The target is the bacterial hydroxyphenylacetyl-CoA thioesterase PaaI.

Target sequence: MYEADACSRALGIELVEVRPGYARLQMNIRPDFLNGHAICHGGLIFTLADSAFAFACNSYNVSTVAAGCTIEFLRPVQVDDRLTAEAVEQTMSGRTGIYDIRVTNRANETVAMFRGKSAQIKGTVIPV

Starting binder sequence: SEELRELLPEFLSEVMAVVAYYERRNYLIRRIELEIVRSGDRIRLRIRLTVIDLDDPDDRLYEKDVIIFARENPNGGPPIIERIVEN

Co-folded model of the target and the binder:
Amino acid sequence: MYEADACSRALGIELVEVRPGYARLQMNIRPDFLNGHAICHGGLIFTLADSAFAFACNSYNVSTVAAGCTIEFLRPVQVDDRLTAEAVEQTMSGRTGIYDIRVTNRANETVAMFRGKSAQIKGTVIPV
Amino acid sequence: SEELRELLPEFLSEVMAVVAYYERRNYLIRRIELEIVRSGDRIRLRIRLTVIDLDDPDDRLYEKDVIIFARENPNGGPPIIERIVEN
Repeated sequence: MYEADACSRALGIELVEVRPGYARLQMNIRPDFLNGHAICHGGLIFTLADSAFAFACNSYNVSTVAAGCTIEFLRPVQVDDRLTAEAVEQTMSGRTGIYDIRVTNRANETVAMFRGKSAQIKGTVIPV
Repeated sequence: SEELRELLPEFLSEVMAVVAYYERRNYLIRRIELEIVRSGDRIRLRIRLTVIDLDDPDDRLYEKDVIIFARENPNGGPPIIERIVEN
């Protein structure tokens, strides 16, 4: 069904749930994730959200590429927290999909919001 | 599988490098906006960052703009990066 790439394995990104147009992932924040200001690197939060976006897009087994995205960082993330990224399809218009990914911390506070635009481009991704 | 992740977003390493560049220079990243435009075999990735310069006592927001020009690899491999421009 799904496999973690080397980056996801190195970061400890875990897939919790995937279903059509939806994915939920988690990542624990280690000391080596912190930037020079002792908060989690924004790039790692982006990577978690992008992974959730990718799983939600690919839940339909159709070749899909990213057309763009925006992420807003709303709250700093501290060491030893656990982030949950939840991707939800908002619409699919033709081959274009819009997905919202909400990233929350252990206290269920929103630390980032991500909106992804996807484009379906060709045949199936996985021949099942 | 690897194919699923490789089709979304192809430039993750480039985005991560741009973000790290500004974080090391005492900026706080508030927003990242990516736009990918494909035309024929040409690909343009625009990375816009909204940042706070932590050395600025007024906490003003600044825009940083990086454009990556690439082409699809005719041999089927990863895109070929042709130029990176910082504005």

All structures and effects on binding described here were computed, not measured.

## Candidate 1

The binder received Leu12→Phe and Glu23→Asp. Leu12 had packed against target Phe46, and Glu23 had hydrogen-bonded to target His41 and the Gly42 backbone. Predicted affinity stayed about level with the starting design, which remained the template for further mutations. Phe12 moved to target Cys7 and Thr47, while Asp23 traded the His41 bond for one to the Gly43 backbone, so gains may have offset losses.

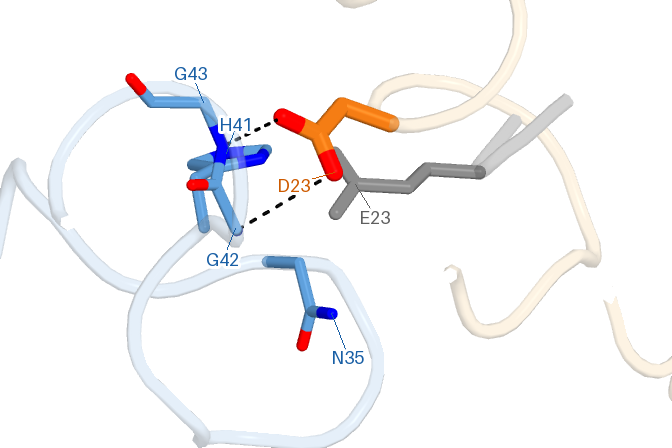
Glu23→Asp beside target His41, Gly42 and Gly43, with the old side chain gray, the new one orange and target residues blue. In every panel, a dashed line is a polar contact in that particular model; a bond that most other predictions lack is treated as absent in the text.

## Candidate 2

Next came Arg5→Leu, Asn26→Arg and Leu28→Lys. Arg5 had lacked a steady contact, Asn26 had hydrogen-bonded to target His37, and Leu28 had grazed target Ile39. These mutations seemed to leave modelled affinity lower. Leu5 gained a backbone hydrogen bond to target Asn58, but neither long, charged replacement found a partner, making the lost His37 bond a plausible cause.

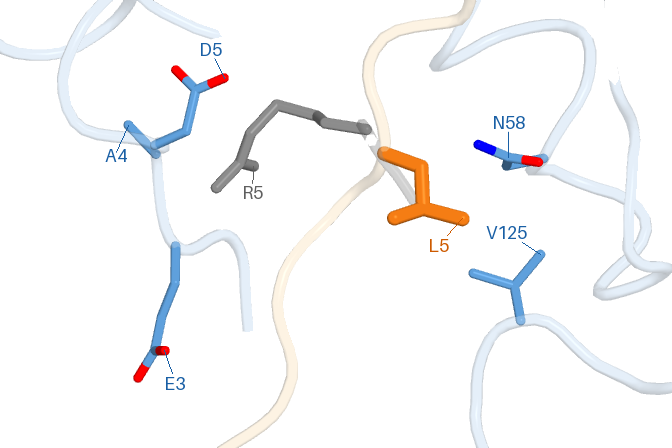
Arg5→Leu with target Asp5, Asn58 and Val125.

## Candidate 3

Glu2→Ile, Leu4→Ile and Arg5→Leu altered the binder's N-terminal loop, where only Leu4 had packed, against target Asn58. The prediction suggested no real difference. Ile2 reached target Ile126, Ile4 met Ala4, and Leu5 met Asn58 and Val125. Hydrophobic contacts from a presumably flexible tail may be worth little.

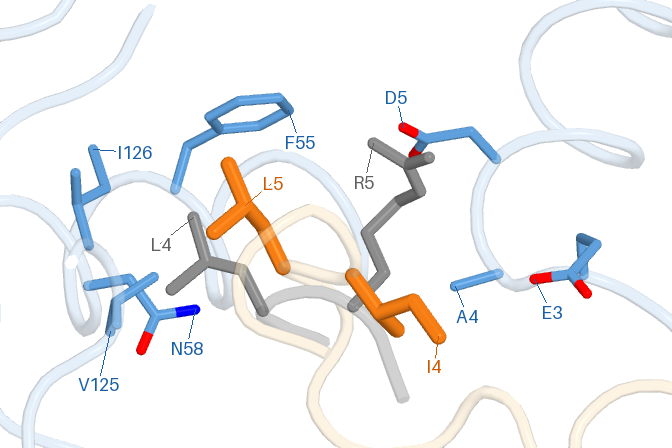
Leu4→Ile and Arg5→Leu near target Ala4, Asn58 and Val125.

## Candidate 4

Leu8→Glu and Leu34→Tyr replaced residues that had packed on target Ala66 and on target Phe46 and Cys69, respectively. The variant was predicted to associate less readily than the template. Glu8 lay near the like-charged target Asp50, to which Tyr34 hydrogen-bonded. Placing polar groups in a hydrophobic patch may have cost more than that bond returned.

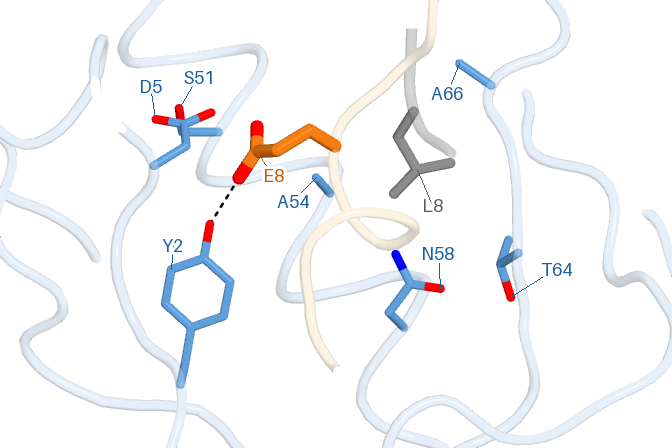
Leu8→Glu among target Ser51, Ala54 and Ala66.

## Candidate 5

Arg31→Pro and Ile32→Thr fell in the binder's first strand. Arg31 had formed a salt bridge with target Glu72, while Ile32 had paired backbones with target Ile71 and packed on Ile71 and Phe73. All told, predicted binding was far weaker, and no reliable pose emerged. Proline lacks a backbone NH and distorts strands, and threonine is less hydrophobic than isoleucine, so either could have undermined the pairing.

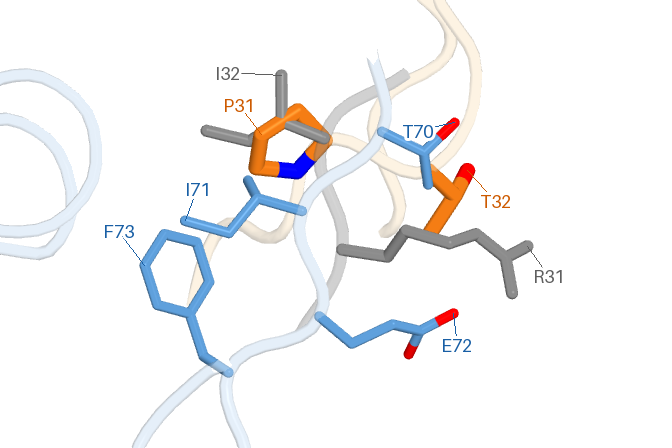
Arg31→Pro and Ile32→Thr, laid onto the earlier pose, opposite target Thr70 to Phe73.

## Candidate 6

This candidate combined Arg5→Glu, Leu7→Ile and Arg30→Lys. Arg5 had been free, Leu7 had brushed target Thr64 to Ala66, and Arg30 had paired backbones with target Phe73. Versus the template, it was predicted to be an equally good binder. Glu5 hydrogen-bonded to target Ser63, Ile7 remained peripheral, and Lys30 kept the pairing, as expected for a bond that needs no particular side chain.

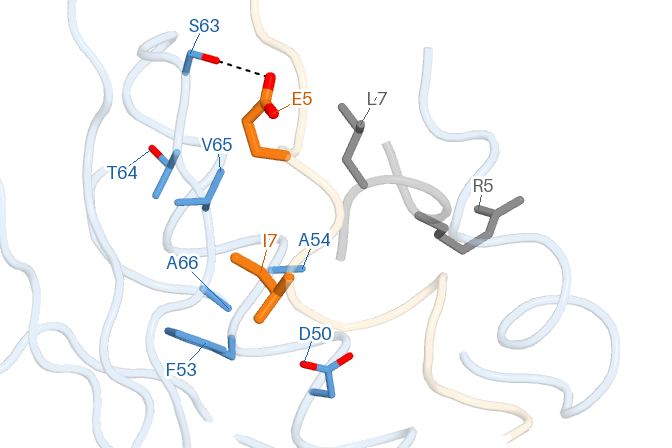
Arg5→Glu and Leu7→Ile near target Ser63, Val65 and Ala66, with the old binder laid onto the new pose.

## Candidate 7

Leu7→Met and Val19→Ser changed two light contacts, the latter with target Gly43, while Ile32→Tyr replaced the residue resting on target Ile71 and Phe73. Together they lowered computed affinity. Met7 packed widely, from target Phe53 to Ala66, and Tyr32 added Phe46, but the pose shifted and binder Arg31 left target Thr70. The bulkier tyrosine may have displaced the strand.

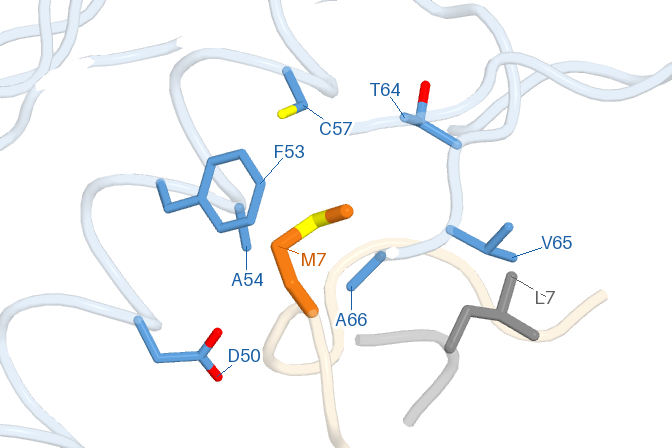
Leu7→Met near target Phe53, Ala54 and Ala66, with the old binder laid onto the new pose.

## Candidate 8

The mutations were Ser1→His, Arg5→Asn and Glu33→Tyr. Ser1 had skimmed target Glu3, Arg5 had no lasting partner, and Glu33 had skimmed target Cys69 and Thr70. Modelled affinity appeared to stay where it was. Asn5 touched target Phe55, but His1 and Tyr33 engaged little, suggesting that these positions were marginal.

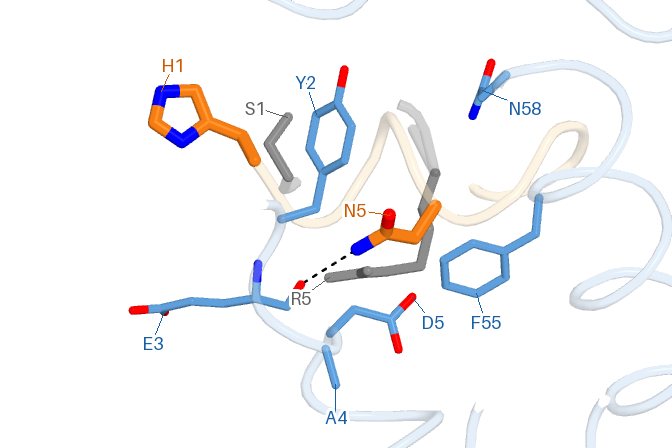
Arg5→Asn and Ser1→His near target Glu3 and Phe55.

## Candidate 9

Glu2→Asn changed a residue without steady contacts, and Leu4→Asn changed the one packed on target Asn58. The prediction pointed to a gain in affinity, and this candidate became the template. Asn2 remained free and Asn4 only grazed Asn58, so their contacts did not explain the gain. In the new model, however, binder Leu7 packed broadly against the target.

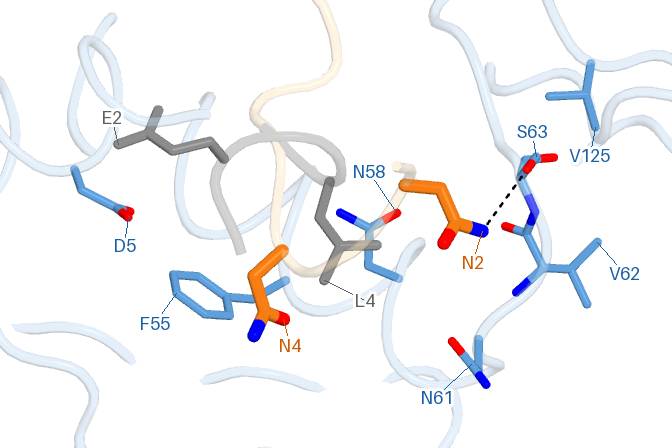
Leu4→Asn and Glu2→Asn near target Phe55, Asn58 and Val125.

## Candidate 10

Leu7→Phe, Arg30→Gln and Ile36→Phe followed. Leu7 had nestled among target Phe53, Ala54, Cys57 and Thr64 to Ala66. Arg30 had paired with target Phe73, and Ile36 had packed on target Ala66 and Ala67. This variant was expected to associate less readily. Backbone pairing survived, but Phe7 packed only on Val65 and Phe36 only on Ala66, suggesting that rigid rings fitted this surface poorly.

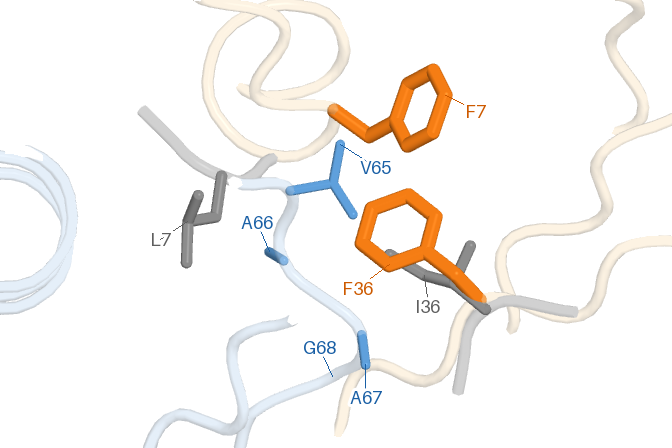
Leu7→Phe and Ile36→Phe beside target Val65 to Gly68, with the old binder laid onto the new pose.

## Candidate 11

Val19→Asn, Leu34→Phe and Glu72→Val were combined. Val19 had grazed target Gly43, Leu34 had packed on target Phe46 and Cys69, and the binder's own Glu72 had been free. Overall, computed binding was much weaker. Asn19 bonded to the Gly43 backbone and Phe34 kept both partners, though binder Glu6 lost a hydrogen bond to target Ser51. The contacts explained little, but a ring at 34 may have been too bulky.

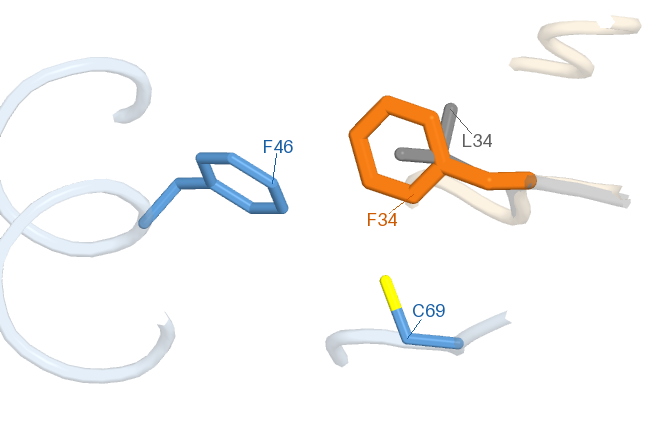
Leu34→Phe against target Phe46 and Cys69.

## Candidate 12

Ile29→Tyr, Arg30→Lys and Arg31→Thr changed two residues contacting target Phe73 and the arginine bridging to target Glu72. Against the template, this was predicted to be a far weaker binder. Tyr29 and Lys30 still met Phe73, but Thr31 could not form the salt bridge. Since Lys30 had been tolerated earlier, the missing charge was a likely cause, although Tyr29 may have contributed.

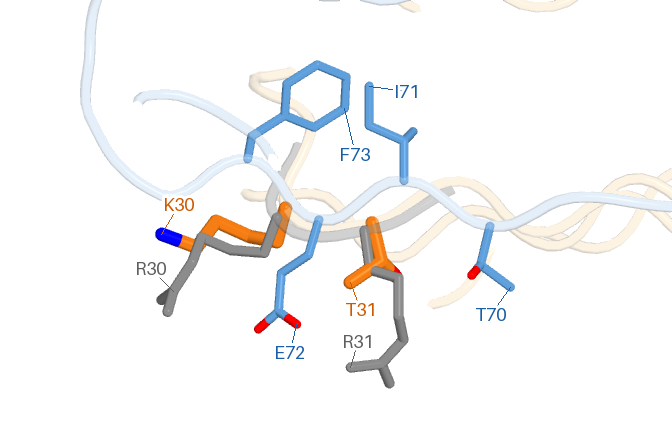
Arg31→Thr and Arg30→Lys opposite target Glu72 and Phe73.

## Candidate 13

Val15→Phe and Leu34→Val altered two residues packed on target Phe46, and Leu54→Gln altered one resting on target His37. The combination reduced predicted affinity. Phe15 kept its partner and Gln54 added a hydrogen bond to His37, but Val34 no longer reached Phe46, and binder Leu7, Leu8 and Leu12 each lost a contact. Valine was probably too short here, and Phe15 may have crowded the helix.

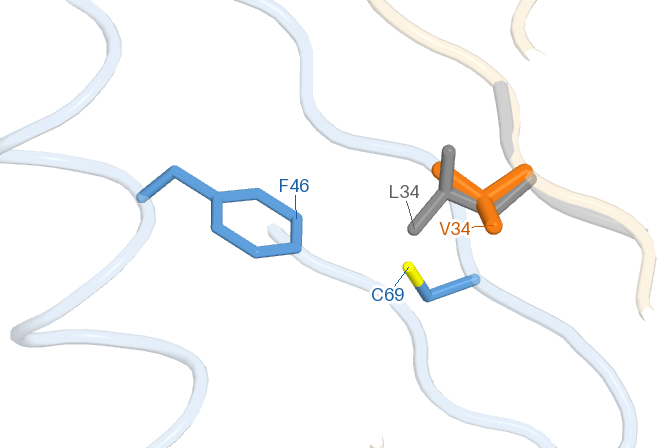
Leu34→Val beside target Phe46 and Cys69.

## Candidate 14

Pro9→Gly, Leu12→Asp and Arg24→Gln all lay in the binder's first helix. Of the three residues, only Leu12 had held a contact, with target Phe46. The mutations seemed to leave modelled affinity higher, and the candidate became the template. Asp12 sat near the like-charged target Asp50, which alone should be unfavorable. However, Gly9 approached Asp50, binder Leu8 gained target Phe53, and binder Val19 gained target Gly42. Removing proline may have let the helix settle closer.

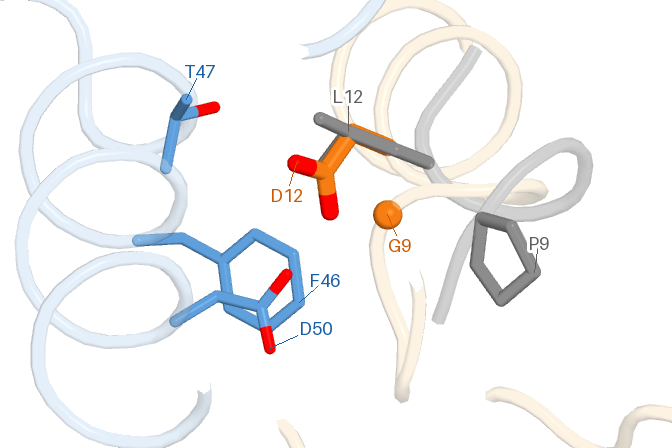
Leu12→Asp and Pro9→Gly near target Phe46, Thr47 and Asp50.

## Candidate 15

Leu8→Ala, Met16→Phe and Pro78→Leu came next. Leu8 had packed on target Phe53 and Ala66, Met16 on target Gly43 and Leu44, and Pro78 on nothing steadily. The model indicated a gain in affinity, so all three were carried into the template. Ala8 made only light contact, Phe16 added target His41, and Leu78 reached target Glu3. A smaller residue at 8 may have eased the fit while the ring covered more surface, but their shares could not be separated.

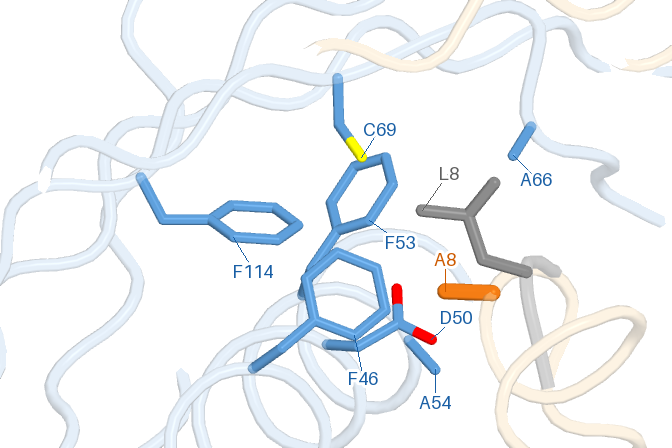
Leu8→Ala among target Asp50, Phe53 and Ala66.

## Candidate 16

Arg5→Ser changed an unengaged residue, and Val15→Trp changed one packed on target Phe46. The variant was predicted to associate far less readily. Trp15 still touched Phe46, but the pose shifted, binder Gly9 lost its backbone bond to target Asp50, and binder Phe16 left target His41. Position 5 had accepted several residues, so tryptophan probably wedged the helix out of place.

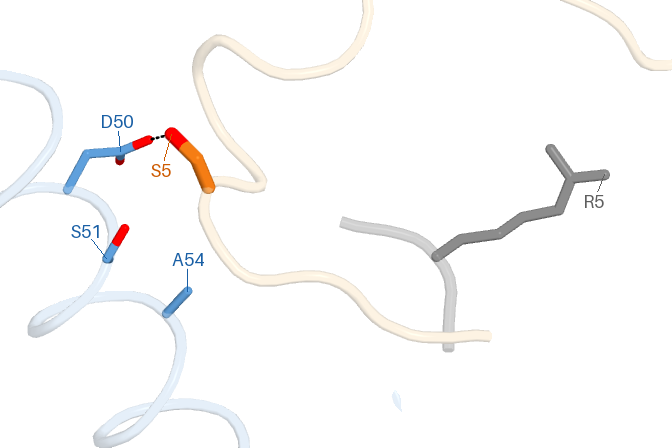
Arg5→Ser near target Asp50, Ser51 and Ala54, with the old binder laid onto the new pose.

## Candidate 17

Glu33→Met, Leu34→Phe and Leu54→Ile replaced residues that had, respectively, skimmed target Cys69 and Thr70, packed on target Phe46 and Cys69, and rested on target His37. Taken together, they made predicted binding much weaker. The contacts were unchanged and offered no explanation, but Phe34 had now appeared in two large losses, again suggesting excess bulk.

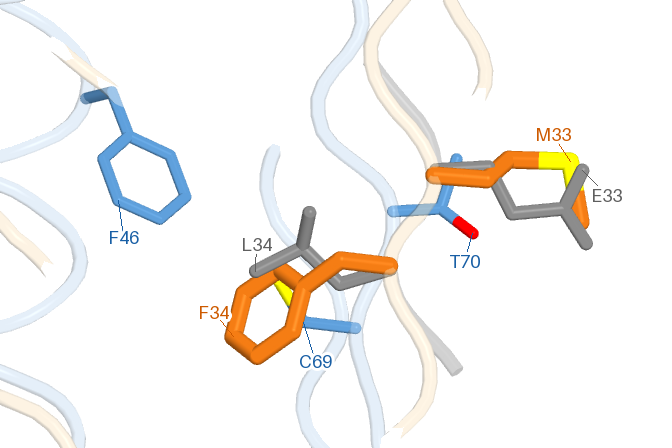
Leu34→Phe and Glu33→Met beside target Phe46, Cys69 and Thr70.

## The design and its target

Candidate 15 was the best overall, predicted to bind far better than the starting design and with a confidently modelled interface. It carried Glu2→Asn, Leu4→Asn, Leu8→Ala, Pro9→Gly, Leu12→Asp, Met16→Phe, Arg24→Gln and Pro78→Leu.

Final sequence: SNENRELAGEFDSEVFAVVAYYEQRNYLIRRIELEIVRSGDRIRLRIRLTVIDLDDPDDRLYEKDVIIFARENPNGGLPIIERIVEN

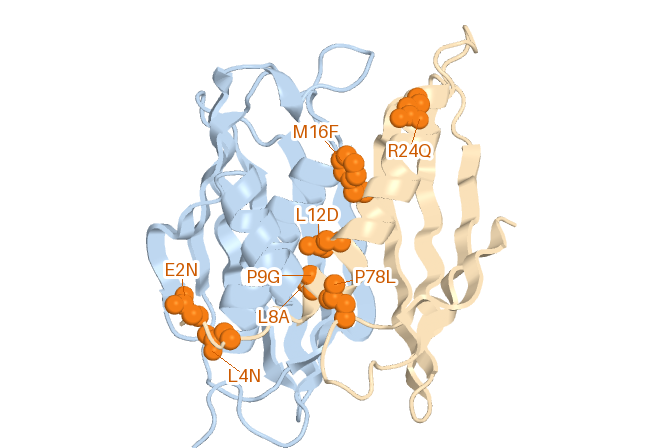
The final complex, with the target pale blue, the binder pale orange and side chains that differ from the start as orange spheres.

The predictions favored a binder strand paired with the target's Ala67 to Phe73 edge, with aliphatic side chains at binder positions 29, 32, 34 and 36 and Arg31 bridging to target Glu72. Leucine looked the right size at 34, since every candidate with a larger or smaller residue there fared worse.

On the binder's helix, they favored leucine at 7, small residues at 8 and 9, compact Val15 against target Phe46, and Phe16 over target His41, Gly43 and Leu44. Hydrogen bonds from binder Glu23 to target His41 and Gly42, and from binder Asn26 to target His37, completed the interface. Asp12 was tolerated despite the nearby target Asp50, and extra hydrophobic residues at the N-terminus brought no predicted benefit.

Because mutations came in groups, these preferences remained inferences. The changes to avoid appeared to be proline in the pairing strand, loss of the Arg31 salt bridge, and aromatic rings at binder positions 15, 32, 34 and 36.